The target is a DUF5615 domain-containing protein from unclassified Halobacteriales.

Target sequence: MTWSVIANEHVKRVFVTELRAHGFDVEWVNTGYESGTSDSDHLQQSVETGAILLTNDSDFVRRHDGYEHAGIVLYDDRNVSVMEFVRAFKRVERFVPTNELVGNVVWLDSWVE

Starting minibinder: MSEEEKLAKELAKNYTEENRKKLMKVYKKLKKQFMETDDPKERKKLEKGIKITNRAAFGQKPKSEKETEEIAETILKIINQ

Modelled complex:
């Protein structure tokens, strides 16, 4: 079973496109560079739908410490090619139980082989 | 000796589900410290430790004895802070 994913505005299109090509249900949210209220909407949607939040921004993770969510996957696109990213993302989905993701953060860089 | 010191030594020998759960607790401590610190230098050190422990905390057996030793070293650094 594949995850539903909410990719925040900083995630590059190529990562979204490749995840979709590999069967993930990705909602990419471009907020127009505006307010933190759109981040709150994404967190609430994560709670309501069980969707995994995807970001390349560690400050997003820090700003939302203590917020409820179904899980955050954080990556650094300077260190990870698109194909490395997709493989690592699949490994996390395959091996990490969903209950371990709730309220938690996976640093995807360490999952790259 | 502390639970963290026992975990560091045991991970060097065996990666078990019991030890994974203990490592997840360490990972959550690192994450909490990362969230709470205002010192950019300390934050960078904590993020490095998080990256070293992340996979194993989430159930992926360390790839090598070297990775296991890095995880153990990270655990010991946390208890000395």
């Amino acid at each position: 079973m594949t995850w539903s994913v909410i990719a925040n505005e900083h995630v590059k299109r190529v990562f979204v496109t490749e995840l979709r090509a590999h069967g993930f249900d990705v909602e990419w949210v471009n907020t127009g560079y505006e307010s933190g209220t759109s981040d709150s909407d994404h967190l609430q949607q994560s709670v309501e739908t069980g969707a995994i939040l995807l970001t390349n921004d560690s400050d997003f993770v820090r700003r939302h410490d203590g917020y409820e969510h179904a899980g955050i996957v954080l990556y650094d696109d300077r260190n990870v090619s698109v194909m490395e990213f997709v493989r690592a993302f699949k490994r996390v989905e395959r091996f990490v139980p969903t209950n371990e993701l709730v309220g938690n953060v996976v640093w995807l860089d360490s999952w790259v082989e | 000796m502390s639970e963290e010191e026992k975990l560091a030594k045991e991970l060097a020998k065996n990666y078990t589900e019991e030890n994974r759960k203990k490592l997840m607790k360490v990972y959550k401590k690192l994450k909490k410290q990362f969230m709470e610190t205002d010192d950019p230098k300390e934050r960078k050190k904590l993020e490095k430790g998080i990256k070293i422990t992340n996979r194993a905390a989430f159930g992926q057996k360390p790839k090598s004895e070297k990775e296991t030793e890095e995880i153990a070293e990270t655990i010991l650094k946390i208890i000395n802070q």

Every structure here is computed, and every effect on binding is a prediction drawn from a model's assessment of the interface, not a measurement.

What does F58I, in the binder's third helix, do to the starting design?

Prediction: The edit is expected to hurt, so the starting design remains the incumbent. F58 lies across a largely hydrophobic patch formed by target V96, E100, N104, V105, V106 and W111. With isoleucine, the binder cannot be placed reliably. A side chain that branches so near the backbone may be the wrong shape for this patch.

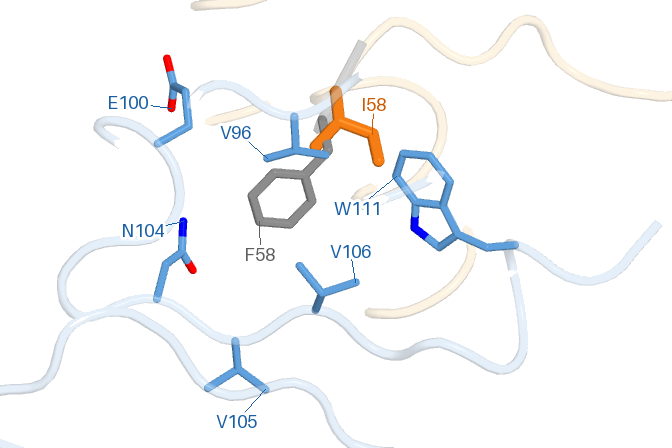
F58I is laid onto the earlier pose, with the old side chain gray, the new one orange and target residues, including V96, V106 and W111, blue. The close-ups each come from a single predicted structure, whose polar contacts are dashed; some don't hold up in repeat predictions, and the text doesn't count them.

What happens with K28L/K31I, both in helix 2?

Prediction: The pair is predicted to be deleterious. Binder K28 only grazes target N104, while K31 hydrogen-bonds to it and rests against V105 and W107. The variant has no dependable modelled position, and this round cannot tell which edit is responsible.

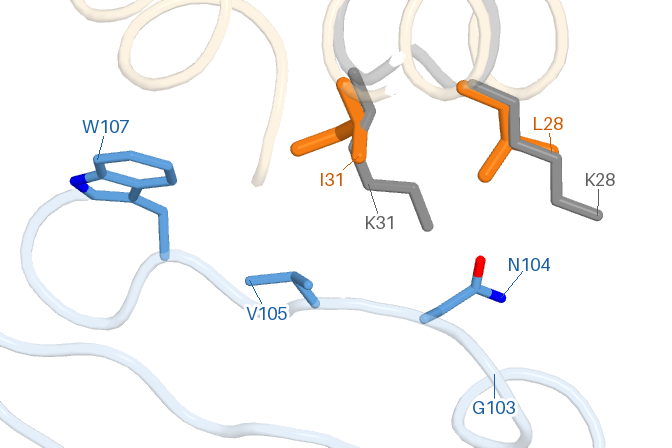
K28L/K31I is shown beside target G103, N104, V105 and W107.

How does K51R/F58A fare in helix 3?

Prediction: Together these edits are expected to hurt. Binder K51 touches target W107 and forms a salt bridge with D109, but the variant's contacts are uncertain. Arginine keeps the charge whereas alanine gives up most of the hydrophobic bulk, making F58A the likelier cause, though neither edit is tested alone.

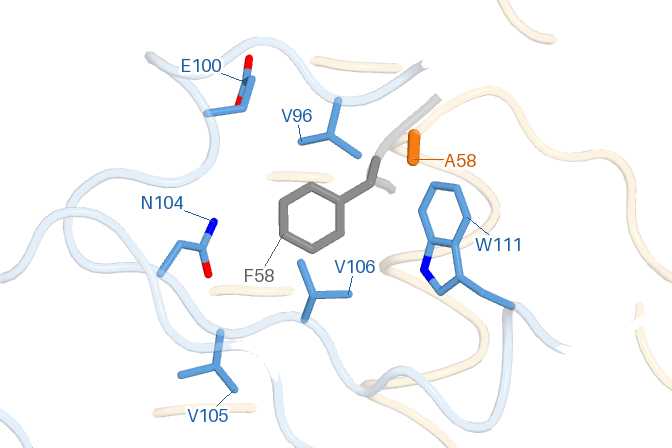
F58A is laid onto the earlier pose near target V96, V106 and W111.

And if the edit is F58L?

Prediction: This one is predicted to be neutral, and the incumbent stays. Leucine keeps only target V96 and V106 from the original patch. Binder N54 gains contacts with V106 and the V105 backbone, while binder K31 and E47 lose hydrogen bonds. An aromatic ring thus appears optional here, provided a suitably shaped hydrophobic side chain takes its place.

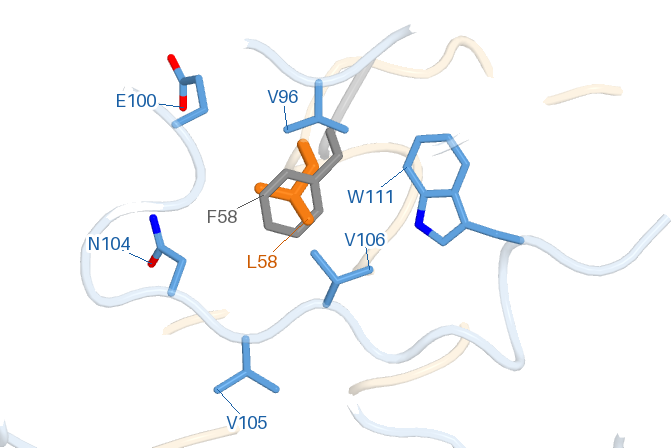
F58L is shown among target V96, E100, N104, V105, V106 and W111.

What does reversing a charge in helix 3 with R55E do?

Prediction: The reversal is expected to hurt. R55 lies against target S110 and W111, and the glutamate variant finds no convincing placement. Arginine's long chain and flat, positive tip may suit the tryptophan better than a shorter acid does.

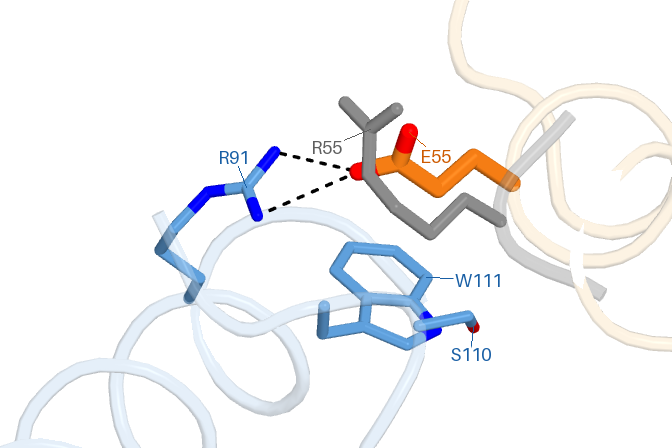
R55E is shown with target R91, S110 and W111.

Suppose helix 3 takes E47L/F58W: what follows?

Prediction: The combination is predicted to be deleterious. Leucine cannot make the hydrogen bond that binder E47 forms with target W107, and tryptophan could crowd the patch that F58 covers. Without a trustworthy new arrangement, both explanations remain guesses.

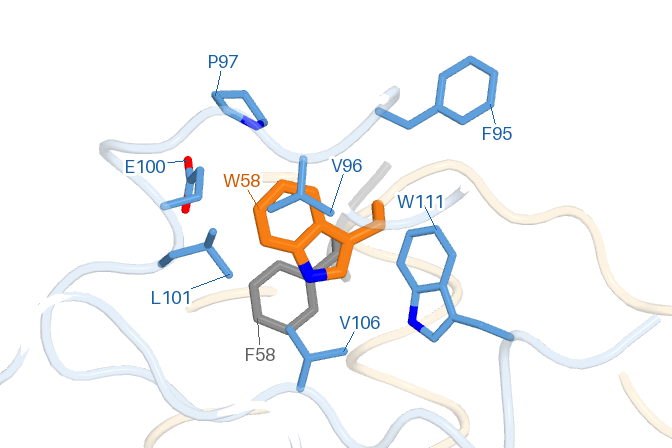
F58W is laid onto the earlier pose near target F95, V96, V106 and W111.

What about F34I, in helix 2?

Prediction: Isoleucine is expected to hurt here. The F34 ring sits against target R62 and W107, both of which offer flat surfaces that suit an aromatic partner. The variant cannot be positioned with confidence, perhaps because a short, branched side chain fails to span them.

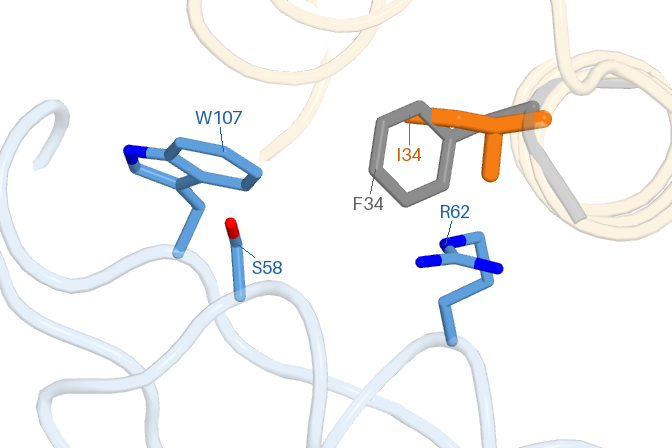
F34I is shown with target S58, R62 and W107.

One position along, what is the effect of M35S?

Prediction: It is predicted to be strongly beneficial, and the variant becomes the incumbent. Methionine lies against target V61, R62 and D65. Serine lets go of V61, keeps the others and adds a hydrogen bond to D65. A small polar residue plausibly fits this charged surface better than a long hydrophobic one, and size may matter more than the new bond.

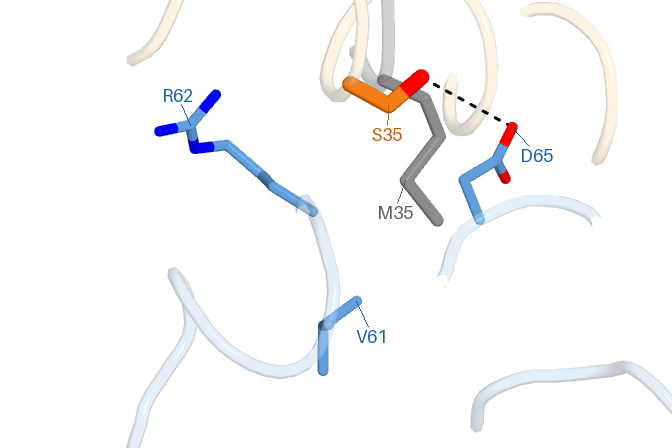
M35S is shown with target V61, R62 and D65.

With S35 carried forward, how does K51D fare in helix 3?

Prediction: It is expected to hurt badly. Aspartate hydrogen-bonds to the backbone of target S110, but gives up lysine's contact with W107 and its salt bridge to D109. Binder K31 and F58 also slip off target V105, and new polar contacts elsewhere do not compensate. Uncovering W107 while placing an acid near D109 probably accounts for the cost.

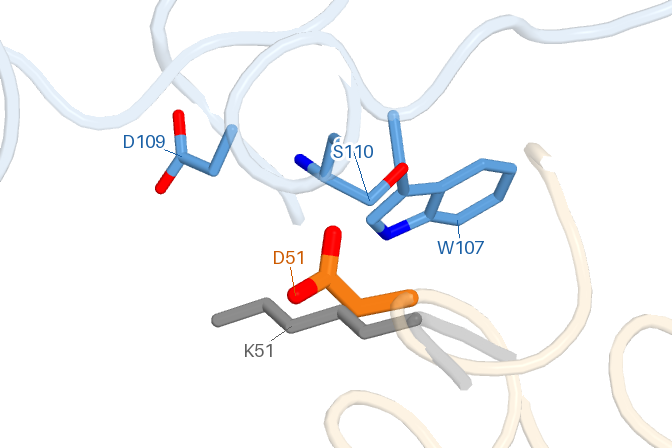
K51D is shown with target W107, D109 and S110.

What does F34L do in helix 2 of this incumbent?

Prediction: The edit is predicted to be strongly deleterious. Without the ring against target R62 and W107, no reliable complex emerges. Leucine can stand in for phenylalanine at binder position 58, but position 34 seems to need more than hydrophobicity.

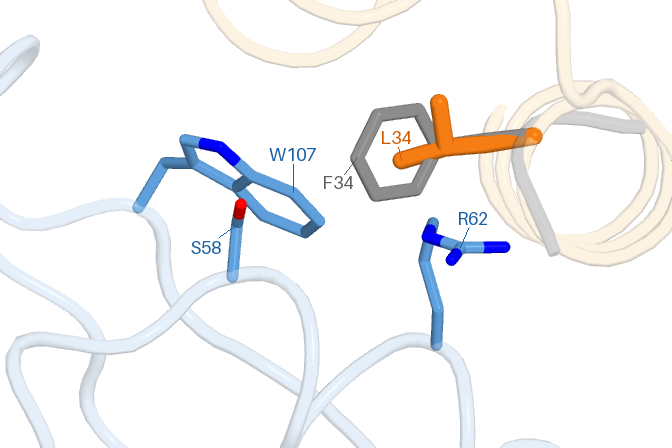
F34L is laid onto the earlier pose beside target S58, R62 and W107.

How does the interface respond to E47R, in helix 3?

Prediction: Arginine is expected to hurt a great deal. It trades glutamate's hydrogen bond to target W107 for one to S58, while still touching W107. New salt bridges form nearby, but binder K31 leaves W107 and binder R43 no longer rests on target R62. The longer, positive side chain may unsettle its neighbours, though the contacts do not clearly explain so large a loss.

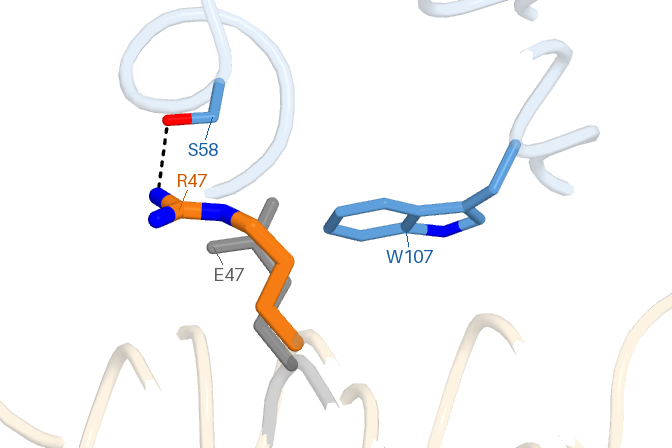
E47R is shown with target S58 and W107.

What comes of R20Y/F34L, at opposite ends of helix 2?

Prediction: This pair is predicted to be highly deleterious. The binder sits differently on the target. Y20 replaces arginine's salt bridge to target E100 with a hydrogen bond and reaches V96 and W111, while L34 holds no consistent contact. F34L alone is already costly, so the effect of R20Y is unclear.

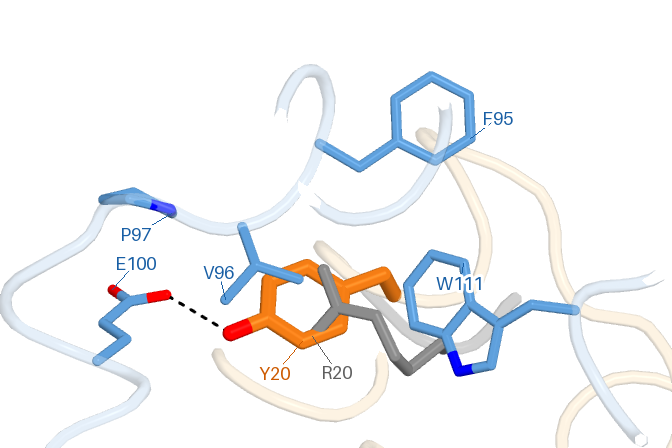
R20Y is shown near target V96, E100 and W111, with the old binder laid onto the new pose.

And Y27K/F34L, in the same helix?

Prediction: These edits are expected to hurt severely. Binder Y27 hydrogen-bonds to the backbone of target V105, and the variant is too uncertainly placed to show what lysine does instead. Because F34L could explain the whole loss, the round says little about position 27.

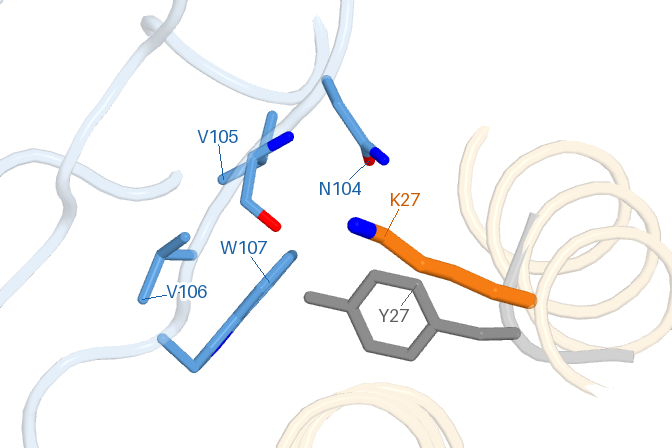
Y27K is laid onto the earlier pose beside target N104, V105, V106 and W107.

What happens when K32R swaps one positive residue for another in helix 2?

Prediction: The swap is expected to help, and it joins M35S in the incumbent. Lysine and arginine both merely brush target D65, so the contacts do not explain the gain. Arginine's broader charged tip may be better placed to approach the acid.

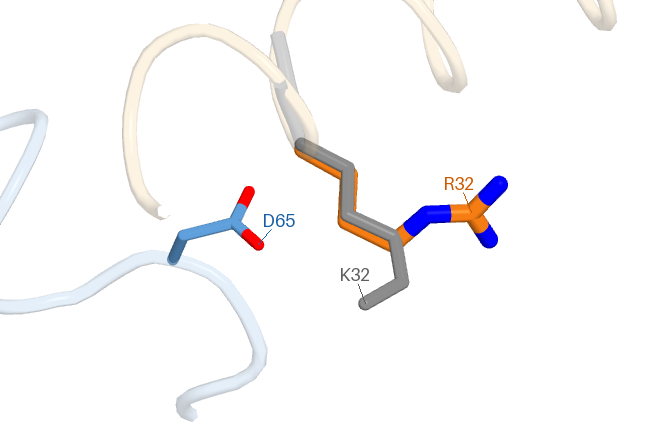
K32R is shown with target D65.

How does K31I/K51L, spanning helices 2 and 3, turn out?

Prediction: The pair is predicted to be beneficial, and both edits are carried forward. In the incumbent, K31 forms a salt bridge with target D65 and touches V105 and W107, while K51 touches W107 and bonds through its backbone to S110. The new side chains contact only W107. Binder F34 gains target S58, binder S35 and E47 lose their hydrogen bonds to D65 and W107, and binder F58 leaves E100.

A more hydrophobic surround for W107 may outweigh those losses, but neither edit can take the credit alone. K31I also appears in the unfavorable second round, which shows the risk of judging an edit from a pair.

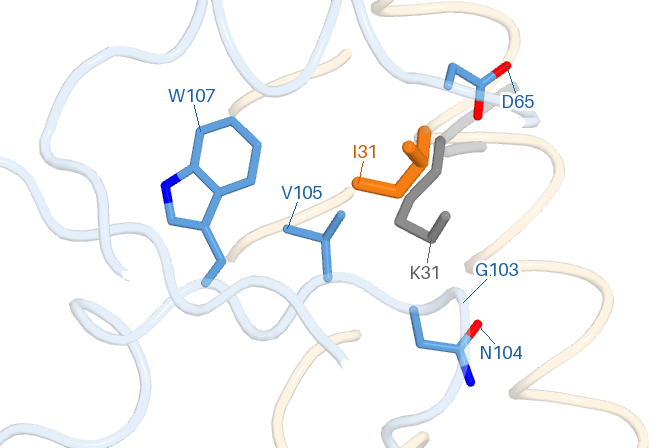
K31I is shown with target D65, N104, V105 and W107.

What does I50Q do in helix 3?

Prediction: Glutamine is expected to hurt. Like isoleucine it touches target W107, but binder I31 loses that contact and the S35 backbone loses its bond to target R62. Hydrogen bonds gained elsewhere, including binder S35 to target D65, do not make up the difference. This side of W107 seems to prefer a nonpolar neighbour.

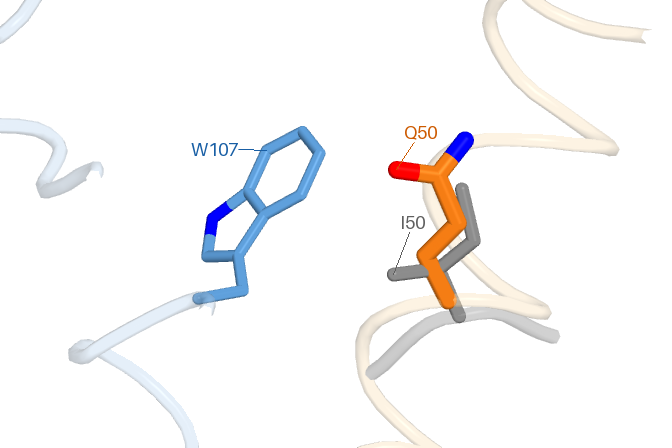
I50Q is shown with target W107.

What follows from the charge reversal R43E, also in helix 3?

Prediction: The edit is predicted to be neutral and is not kept. Binder R43 rests against target R62 despite their like charges. Glutamate hardly reaches R62, and the bond from the binder's S35 backbone to R62 disappears. Any relief from repulsion may be cancelled by lost contact.

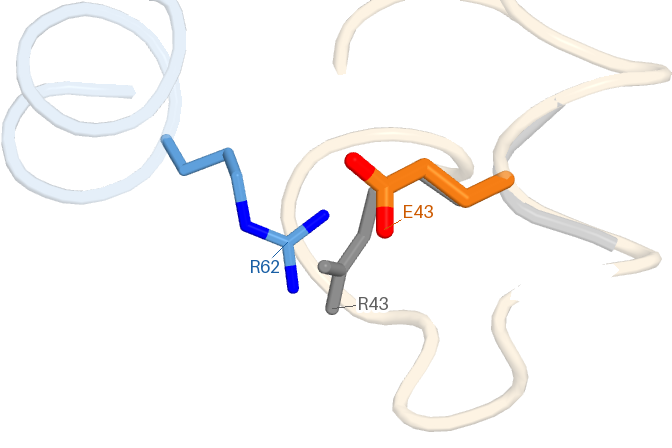
R43E is shown with target R62.

How does F34D/S35N fare in helix 2?

Prediction: The pair is expected to hurt greatly, and the incumbent stays. N35 preserves serine's contacts with target R62 and D65, but D34 loses S58 and scarcely reaches R62 or W107. Binder R32 also loses the salt bridge it now makes with D65, and binder F58 leaves V105. Removing the ring is the likeliest cause, in line with F34I and F34L, although S35N is not tested alone.

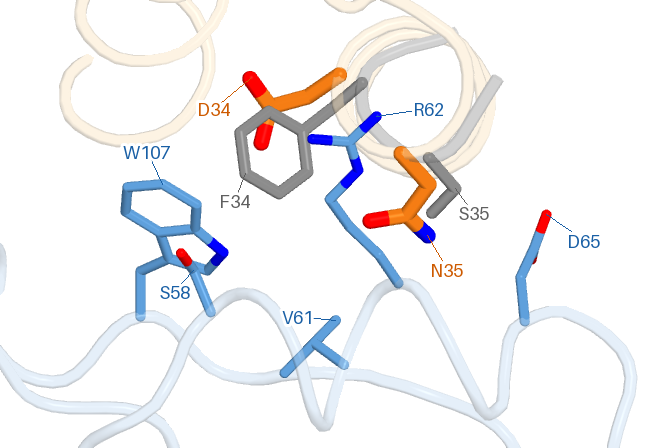
F34D/S35N is shown with target S58, V61, R62, D65 and W107.

The best design overall carries K31I/K32R/M35S/K51L. Together these edits are predicted to be strongly beneficial relative to the start, and the interface is modelled with confidence.

Final sequence: MSEEEKLAKELAKNYTEENRKKLMKVYKKLIRQFSETDDPKERKKLEKGILITNRAAFGQKPKSEKETEEIAETILKIINQ

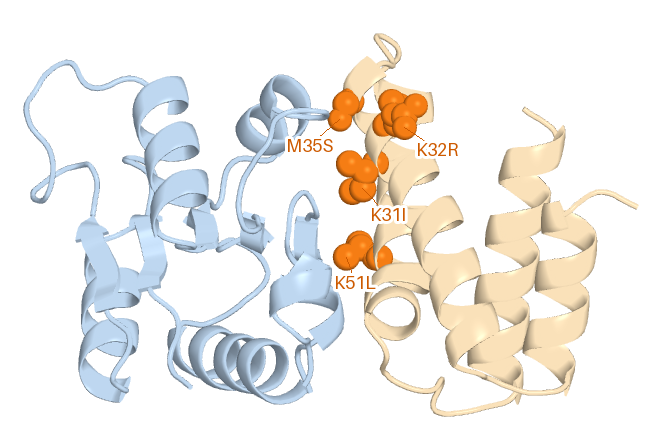
The final complex shows the target in pale blue and the binder in pale orange, with side chains that differ from the start as orange spheres.

So what does this target want from a binder? The predictions favor a largely hydrophobic surround for target W107: an aromatic ring at binder position 34 that also meets target R62, isoleucine at 50, and I31 with L51 as a pair. Toward target D65, they favor a small polar serine at 35 and arginine at 32. The patch around target V96 and V106 accepts phenylalanine or leucine at 58. The best design also keeps binder Y27 and N54 bonded to the target's backbone and R20 paired with target E100, though no round isolates their worth.

The predictions disfavor aliphatic replacements at binder position 34, isoleucine at 58, glutamine at 50, arginine at 47, and acids at 51 or 55. They also suggest that extra hydrogen bonds and salt bridges are a poor trade for close packing around target W107.